User: The site on invasion protein B homolog BruAb1_0366, from Brucella abortus biovar 1, is mostly beta strand, with hydrophobic side chains lying among charged and polar ones. How can a nanobody cover the greasy parts while satisfying their neighbours?

Target: ASLPGGASTLQETYQDWTVSCQSQKDTTACVMRQEQSSAQTGQRVLTAELRNVAGGKVDGVLLMPFGLDLAKGASLKIDDTAGPNLTFSTCLPQGCLAPVSFDAKQVAALKSGTNINVTTTALSPSQPVAFKISLKGFGAALDRIQALTK

Starting nanobody: EVQLVESGGGVVQPGGSLRLSCAASGFTISDYAMYWYRQAAGIERELIASIRSGVPPEYVDSVKGRFTISRDNSENTMYLQMNSLRAEDTGLYYCAKGKRYDTDFQRLLDHLELVWGQGTLVTVSS

Predicted starting complex, target first:
């Protein structure tokens, strides 16, 4: 697949999601990304970077801030429906990564849902820490990625 | 076949210097994001430095000002100059190849899809 007009890159925004694509040689790949920052500090709080994979699935990664109890991982819900539980993988200078995978049924829920609710645990003092990932524009962004990479 | 071969590890006293090399074959090093990671015993691997065309190198705070990542495109080799070494710098050092070099594309996922070298051991004796 190729990008419109033979371009090598593309960036489009669908409400709360940004689609970014790169065409390199005969391969086009795309991700959709949402970044959240603290209104108080201006620092990144959470970044989600997701991609379409075969079988109607979506996988990707969440970057979450330091100070969390990494041994306890993260728990996701798509609105009120149980989603995957995540284990932290590796850390970057900006935070720690947790890989995520959504099966086809979960992707359908994401396309019709409002939020992904992420529950983690602070390390000290130990207490719940929650994040929300908006699904506004998720369906349109995913459809665009599927159209651009088919 | 993509291959990465690290060299230059060894035993050094605190305050000393080492230069690590990562010889690449099967791809052109300047076309991809390249990384140095390290792993101390019993700890998860951590990214310590990255290099990409078109942007300044990036470093984790604990090595900033002491380590310098660079590459020689004519030799298809990446380097890590490590100065003012400390005991906490002891570990296995890995070079890694990302999938793409675009800074705004797949920047996080790249770290889950790395091609790894075998590692080179750095020991900073107290």
């Amino acid at each position: 697949a190729s990008l419109p007009g033979g371009a090598s890159t593309l960036q489009e925004t669908y409400q709360d999601w940004t689609v970014s694509c790169q065409s390199q040689k005969d391969t086009t790949a795309c991700v959709m990304r949402q970044e959240q920052s603290s209104a108080q500090t201006g620092q990144r709080v959470l970044t989600a970077e997701l991609r379409n994979v075969a079988g109607g699935k979506v996988d990707g990664v969440l970057l979450m801030p330091f100070g969390l109890d990494l041994a306890k991982g993260a728990s996701l819900k798509i609105d009120d429906t149980a989603g995957p539980n995540l284990t932290f993988s590796t850390c970057l200078p900006q935070g720690c990564l947790a890989p995520v995978s959504f099966d086809a049924k979960q992707v359908a829920a994401l396309k019709s849902g409002t939020n992904i609710n992420v529950t983690t645990t602070a390390l000290s003092p130990s207490q719940p820490v929650a994040f929300k990932i908006s699904l506004k524009g998720f369906g349109a962004a995913l459809d665009r990625i599927q159209a651009l990479t088919k | 076949e993509v291959q990465l071969v690290e060299s230059g590890g060894g035993v050094v006293q605190p305050g000393g210097s080492l230069r690590l090399s990562c010889a690449a074959s099967g791809f052109t090093i300047s076309d991809y994001a390249m990384y140095w990671y390290r792993q101390a015993a019993g700890i998860e691997r951590e990214l310590i430095a990255s290099i990409r065309s078109g942007v300044p190198p990036e470093y984790v705070d604990s090595v900033k000002g002491r380590f310098t990542i660079s590459r020689d495109n004519s030799e298809n080799t990446m380097y890590l100059q490590m100065n003012s070494l400390r005991a906490e710098d002891t570990g296995l050092y890995y070079c890694a190849k990302g999938k793409r070099y675009d800074t705004d594309f797949q920047r996080l996922l790249d770290h889950l899809e790395l091609v790894w070298g075998q590692g080179t051991l750095v020991t900073v004796s107290s």

Expert: The starting model uses both the CDR3 loop and the framework, whose Arg45, Leu47 and Val60 meet the target around Thr90, Leu92 and Pro93. Every structure and binding effect here is a computed judgement, not a measurement. Numbering runs sequentially along each chain, and substitutions are always in the binder.

User: Glu113 in CDR3 forms a salt bridge with target Arg51. How is binding affected by Glu113 to Gln?

Expert: Very negatively, in the prediction. No reliable pose emerges. Gln has a similar size but no charge, so the charge probably matters.

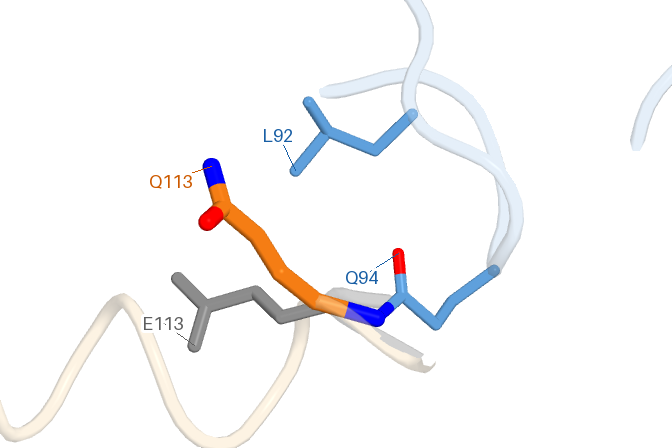
Glu113 to Gln near target Leu92 and Gln94, with the old binder overlaid on the new pose (old side chain gray, new orange, target blue). Here and below, any dashes link polar atoms that lie close in one sampled model; the text follows the consensus of the predictions, so the two can differ.

User: Gln106 grazes target Arg33 and Glu49. True or false: with Gln106 to Glu, the design binds less well than the parent sequence, our best so far.

Expert: False; it is predicted to bind about as well. Backbone hydrogen bonds appear with target Arg33 and Gln22 without evident benefit, so the parent sequence stays.

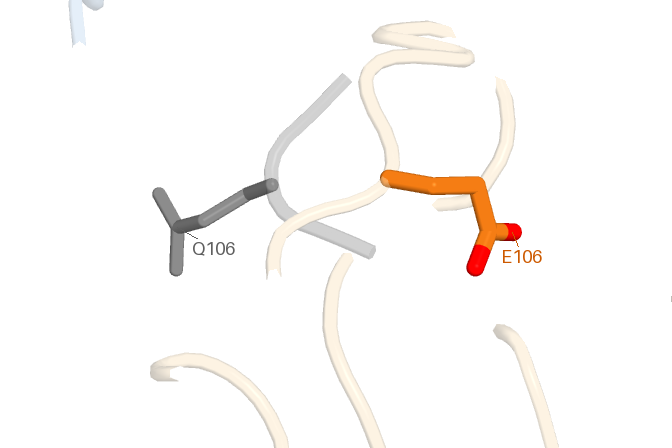
Gln106 to Glu, with the old binder overlaid on the new pose.

User: Lys99 in CDR3 has no steady target contact. Briefly: Lys99 to Thr and binding?

Expert: Impairs it, as modelled. The loop gains contacts with target Gln22 and Gln24, but binder Phe105 leaves target Val31. Lys99 may help shape the loop.

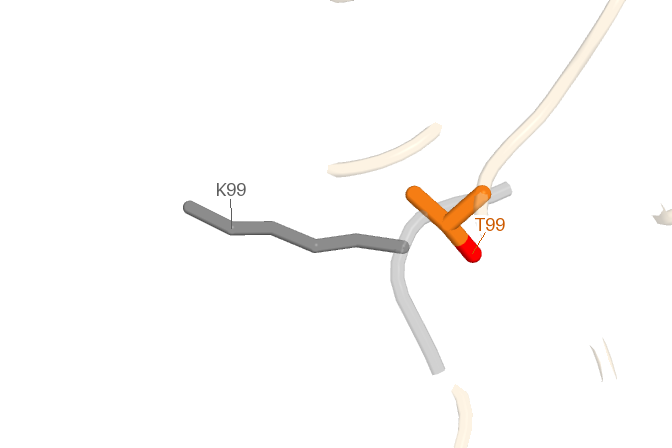
Lys99 to Thr, with no target residue close enough to draw.

User: Phe105 lies against target Ser20, Cys21, Gln22, Ala29 and Val31. What happens with Phe105 to Met, Gln106 to His and Glu113 to Tyr together?

Expert: Predicted binding falls sharply, and the pose is uncertain. Losing the salt bridge could suffice, though the substitutions are not separated.

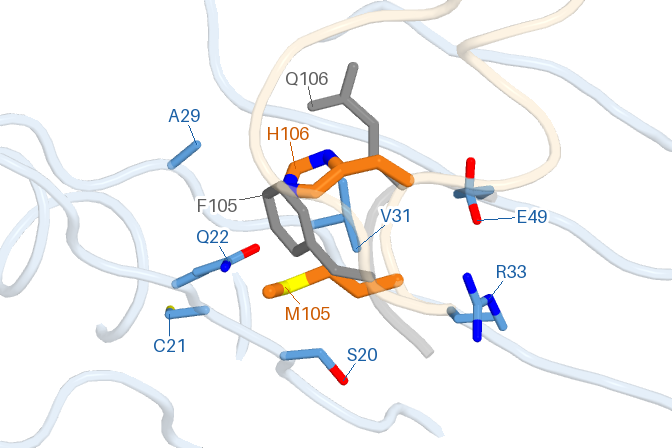
Phe105 to Met and Gln106 to His near target Gln22, Val31 and Arg33.

User: True or false: Glu113 to Leu, replacing the partner of target Arg51, weakens binding.

Expert: True, it is expected to bind far less well, with no dependable pose. A hydrocarbon side chain apparently cannot replace the charge pair.

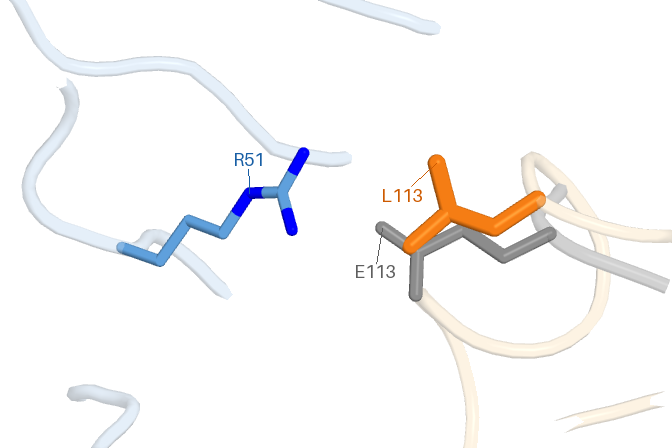
Glu113 to Leu beside target Arg51.

User: Briefly: Glu113 to Trp, at that same salt bridge, and binding?

Expert: Greatly impairs it in the model, leaving the placement unresolved. An aromatic ring can stack against arginine, but seems no substitute for an acid here.

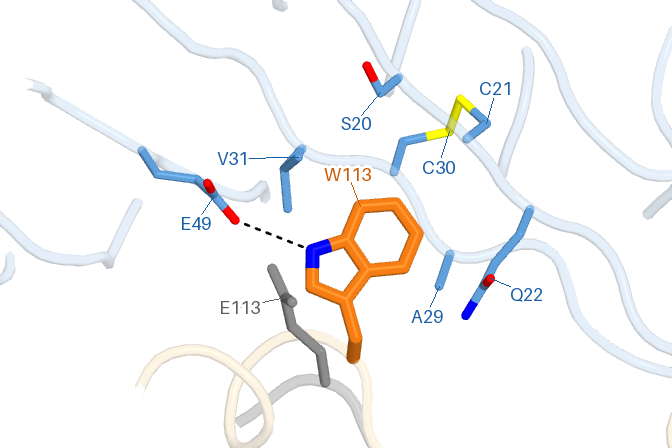
Glu113 to Trp near target Gln22, Val31 and Glu49, with the old binder overlaid on the new pose.

User: Leu109 touches target Arg51, Gly60 and Val61, and its backbone bonds to target Glu49. Binder Asp104 has no steady partner. How do Asp104 to Glu, Phe105 to Leu and Leu109 to Asn affect binding?

Expert: Very negatively, by prediction, and no convincing pose forms. Putting polar Asn against a partly hydrophobic surface is one plausible cause.

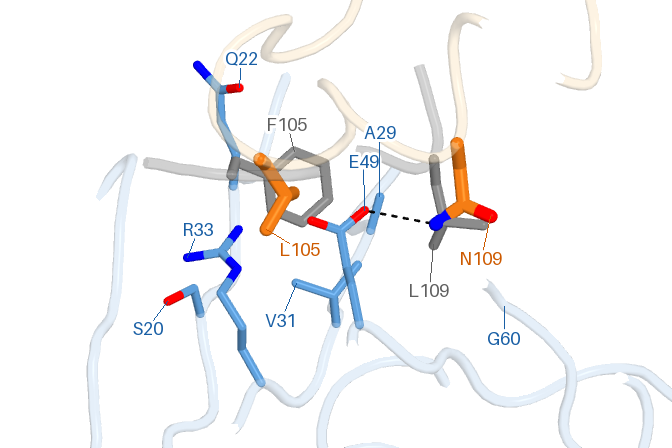
Phe105 to Leu and Leu109 to Asn near target Val31, Glu49 and Gly60.

User: Arg100 brushes target Gln24, and His111 rests on target Leu92. True or false: Arg100 to His, His111 to Tyr and Glu113 to Asp together weaken binding.

Expert: False; computed binding is about the same, so the parent sequence stays. Tyr111 reaches target Leu92 and Leu97, while Asp113 keeps the bridge to target Arg51. A shorter acid seems acceptable in this combination.

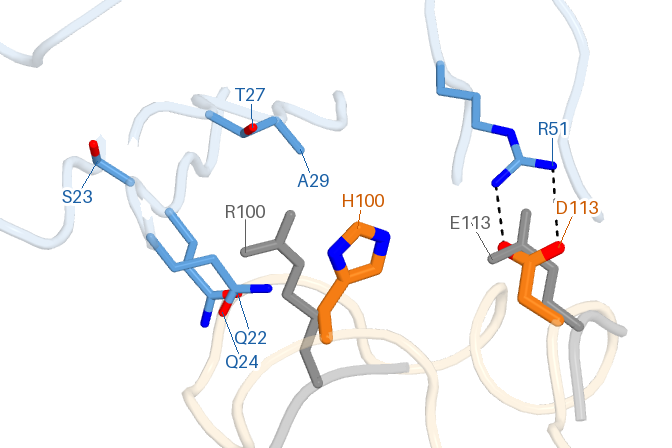
Arg100 to His and Glu113 to Asp near target Gln22, Gln24 and Arg51.

User: Briefly: Phe105 to Glu, removing the ring from target Gln22, Val31 and their neighbours?

Expert: Improves predicted binding, and this becomes the parent sequence. Glu105 hydrogen-bonds to target Ser20 and Gln22 and forms a salt bridge with target Arg33. The acid probably suits this polar edge better than the ring does.

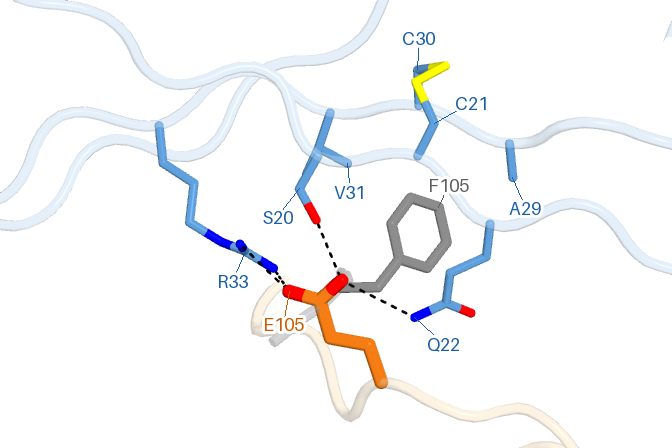
Phe105 to Glu near target Ser20, Gln22 and Arg33.

User: Binder Arg107 now bonds to the target backbone at Ser20 and Ala29, close to the like charge of target Arg33. How is binding affected by Glu105 to Tyr, Arg107 to Ala and Glu113 to Tyr?

Expert: It is predicted to suffer badly, with no trustworthy pose. Removing both acids that pair with target arginines is a likely reason.

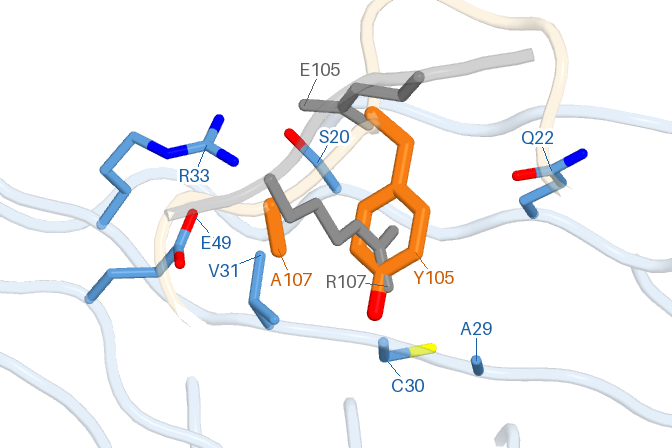
Glu105 to Tyr and Arg107 to Ala near target Ser20, Gln22 and Arg33.

User: True or false: Glu105 to Pro, at the contact with target Ser20, Gln22 and Arg33, weakens binding.

Expert: True, modelled binding is weaker. Pro105 only skims target Gln22, and binder Arg107 loses its bonds to the target backbone. Proline lacks the acid and may also redirect the loop.

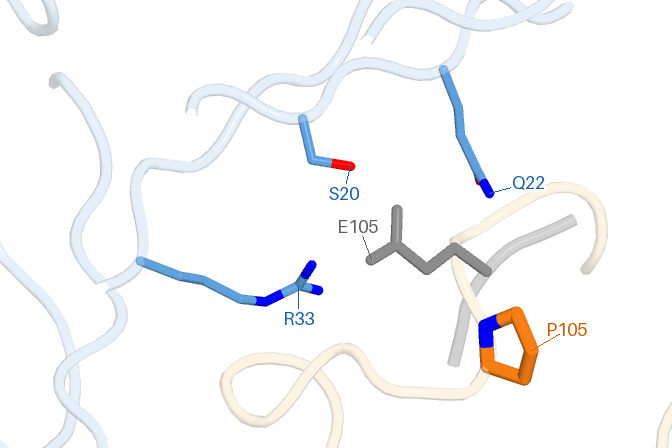
Glu105 to Pro near target Ser20, Gln22 and Arg33.

User: Leu112 sits against target Val61 and Pro99. Briefly: Arg107 to Ser, His111 to Tyr and Leu112 to Gly?

Expert: They severely impair predicted binding, and the pose is unsettled. Glycine removes a hydrophobic side chain and adds flexibility, making it a suspect, though it is not tested alone.

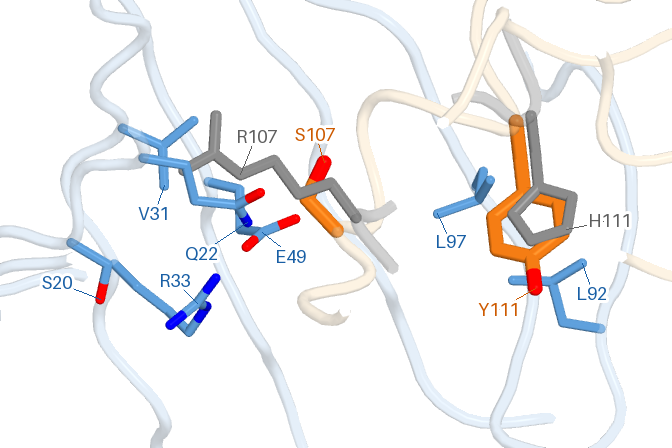
Arg107 to Ser and His111 to Tyr near target Arg33, Glu49 and Leu92.

User: Leu108 nestles among target Thr47, Glu49, Val61, Leu63 and Leu97. How does Leu108 to Tyr affect binding?

Expert: Very negatively, according to the model, which cannot place the binder reliably. Tyrosine is probably too bulky or too polar for this spot.

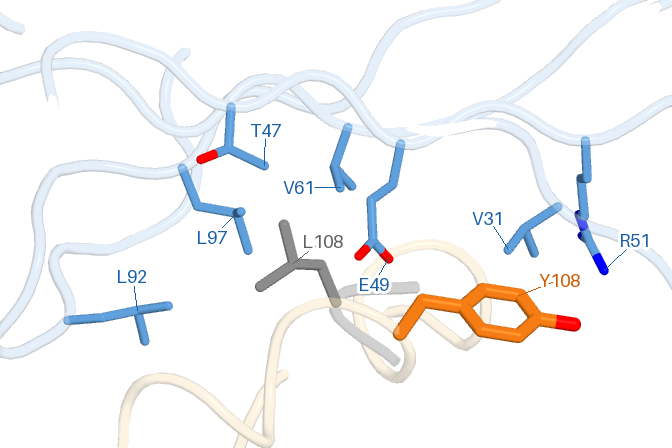
Leu108 to Tyr near target Thr47, Glu49, Val61 and Leu97.

User: Gln106 and Arg107 lie near target Arg33, and His111 on target Leu92. True or false: Gln106 to Glu, Arg107 to Ser and His111 to Tyr together weaken binding.

Expert: False; predicted binding improves, and all three enter the parent sequence. Ser107 hydrogen-bonds to target Glu49, Tyr111 stays on target Leu92, and Glu106 has no steady partner. Framework Trp116 gains contact with target Thr90. Less repulsion from target Arg33 may contribute.

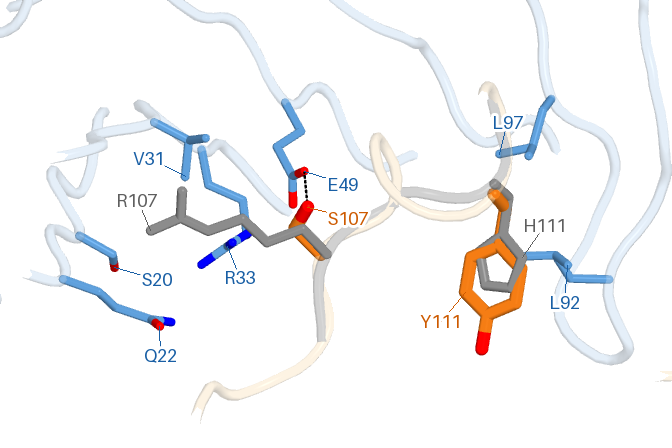
Arg107 to Ser and His111 to Tyr beside target Arg33, Glu49 and Leu92.

User: Asp104 now touches target Gln22 and bonds to target Gln24. Pro57 in CDR2 and Gly98 in CDR3 lack steady contacts. Briefly: Pro57 to Thr, Gly98 to Ser and Asp104 to Ser?

Expert: They greatly impair computed binding. Ser104 bonds to target Gln22, but framework Tyr37 and Glu44 lose contacts, and binder Arg100 approaches target Arg51, a like charge. Replacing proline and glycine may alter the loop shapes.

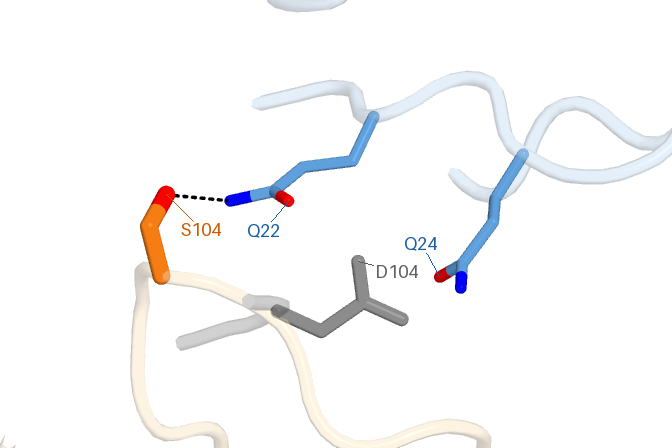
Asp104 to Ser near target Gln22 and Gln24.

User: Tyr111 rests on target Leu92. How is binding affected by reverting Tyr111 to His?

Expert: Very negatively, in the prediction. His111 still touches that leucine, but binder Ser107 loses target Glu49 and binder Trp116 loses target Thr90. Tyrosine therefore matters in this parent sequence, perhaps by positioning its neighbours.

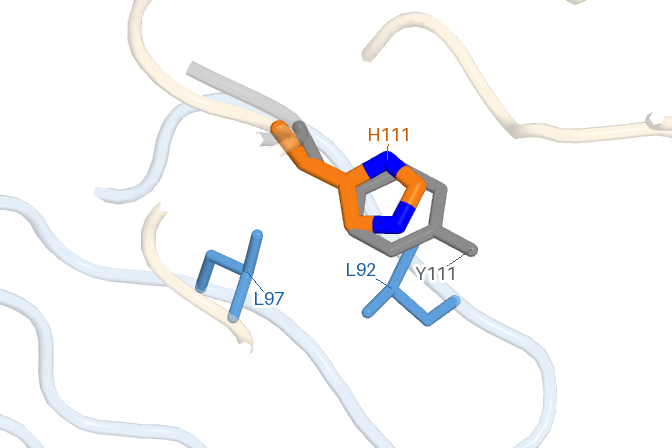
Tyr111 to His near target Leu92 and Leu97.

User: Asp31 in CDR1 and Tyr101 in CDR3 lack steady contacts, while Asp104 meets target Gln22 and Gln24. True or false: Asp31 to Lys, Tyr101 to Glu and Asp104 to Ser together weaken binding.

Expert: False; the design is expected to bind slightly better and becomes the parent sequence. Ser104 hydrogen-bonds to target Gln22, while binder Lys31 and Glu101 find no lasting partner. No single substitution can take the credit.

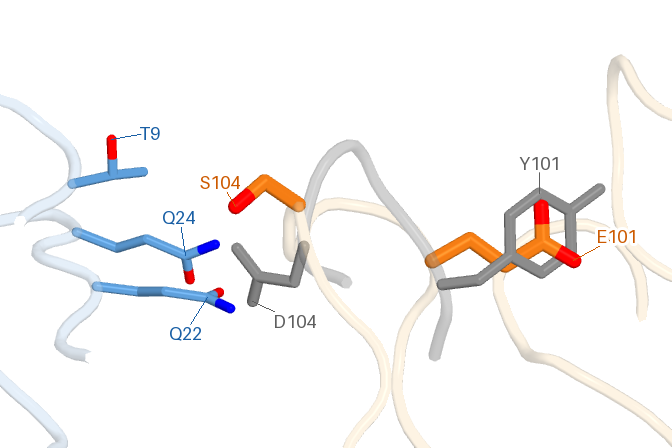
Asp104 to Ser and Tyr101 to Glu near target Thr9, Gln22 and Gln24.

User: The backbones of Asp102 and Glu105 now bond to target Gln24 and Gln22 respectively, and Leu108 touches target Thr47, Glu49, Val61 and Leu63. Briefly: Asp102 to Tyr, Glu105 to Gln and Leu108 to Val?

Expert: They strongly impair predicted binding. Tyr102 has no stable contact, Val108 no longer reaches target Thr47, and framework Arg45 loses its backbone bond to target Cys91. Gln105 keeps its backbone bond. Poorer filling and lost negative charge may both contribute.

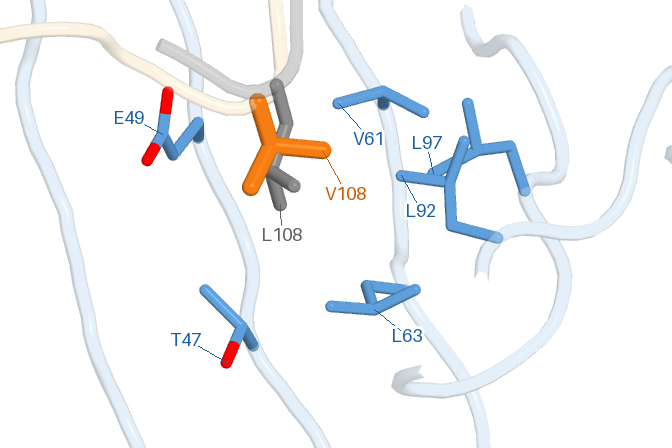
Leu108 to Val near target Thr47, Glu49, Val61 and Leu63.

User: Thr103 lightly brushes target Gln24. How does Thr103 to Pro affect binding?

Expert: Positively, though the predicted gain is slight, and the substitution is kept. Pro103 has no steady partner, so contacts do not explain it. Proline may stiffen the loop.

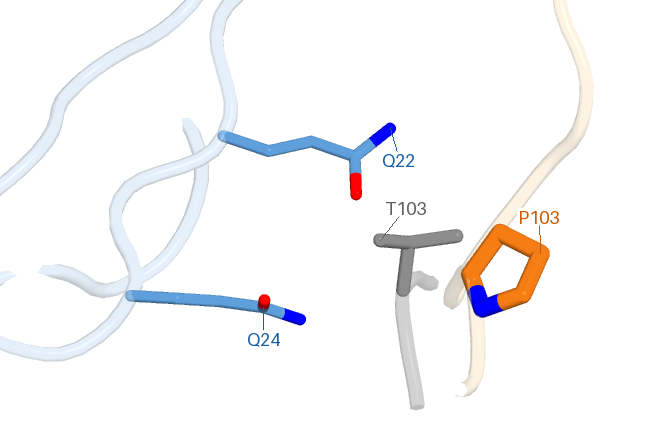
Thr103 to Pro near target Gln22 and Gln24.

User: Which design is best overall?

Expert: That one, with a confidently modelled interface and far better predicted binding than the start. It carries Asp31 to Lys, Tyr101 to Glu, Thr103 to Pro, Asp104 to Ser, Phe105 to Glu, Gln106 to Glu, Arg107 to Ser and His111 to Tyr.

Final sequence: EVQLVESGGGVVQPGGSLRLSCAASGFTISKYAMYWYRQAAGIERELIASIRSGVPPEYVDSVKGRFTISRDNSENTMYLQMNSLRAEDTGLYYCAKGKREDPSEESLLDYLELVWGQGTLVTVSS

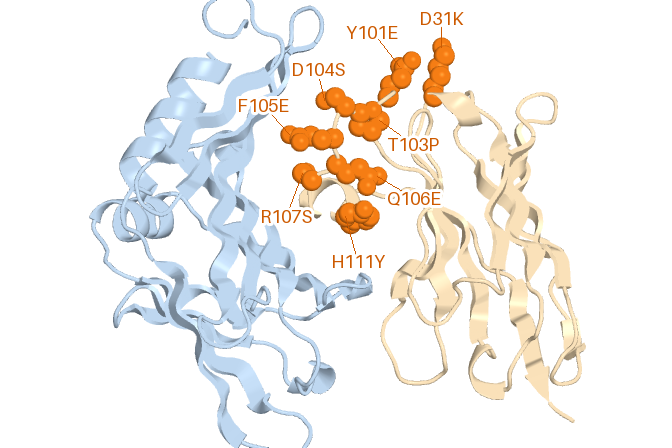
The final complex, with the target pale blue, the binder pale orange and the substituted side chains as orange spheres.

User: What does this target want from a binder?

Expert: The predictions favor a hydrophobic CDR3 core, with leucines at 108, 109 and 112 gathered around target Val61, and Tyr111 on target Leu92. Beside it they favor an acid at binder position 113 to pair with target Arg51.

At the polar edge, they prefer Glu to Phe or Pro at binder position 105, although its salt bridge is absent from the final model. Serines at 104 and 107 bond to target Gln22 and Glu49 respectively, but neither is tested alone. The framework completes the interface along target Ser89 to Pro93, including backbone bonds from binder Arg45 and Leu47 to target Cys91.

The predictions disfavor an uncharged residue at binder position 113, tyrosine at 108, a return to histidine at 111, and combinations that shrink the core leucines or make them polar.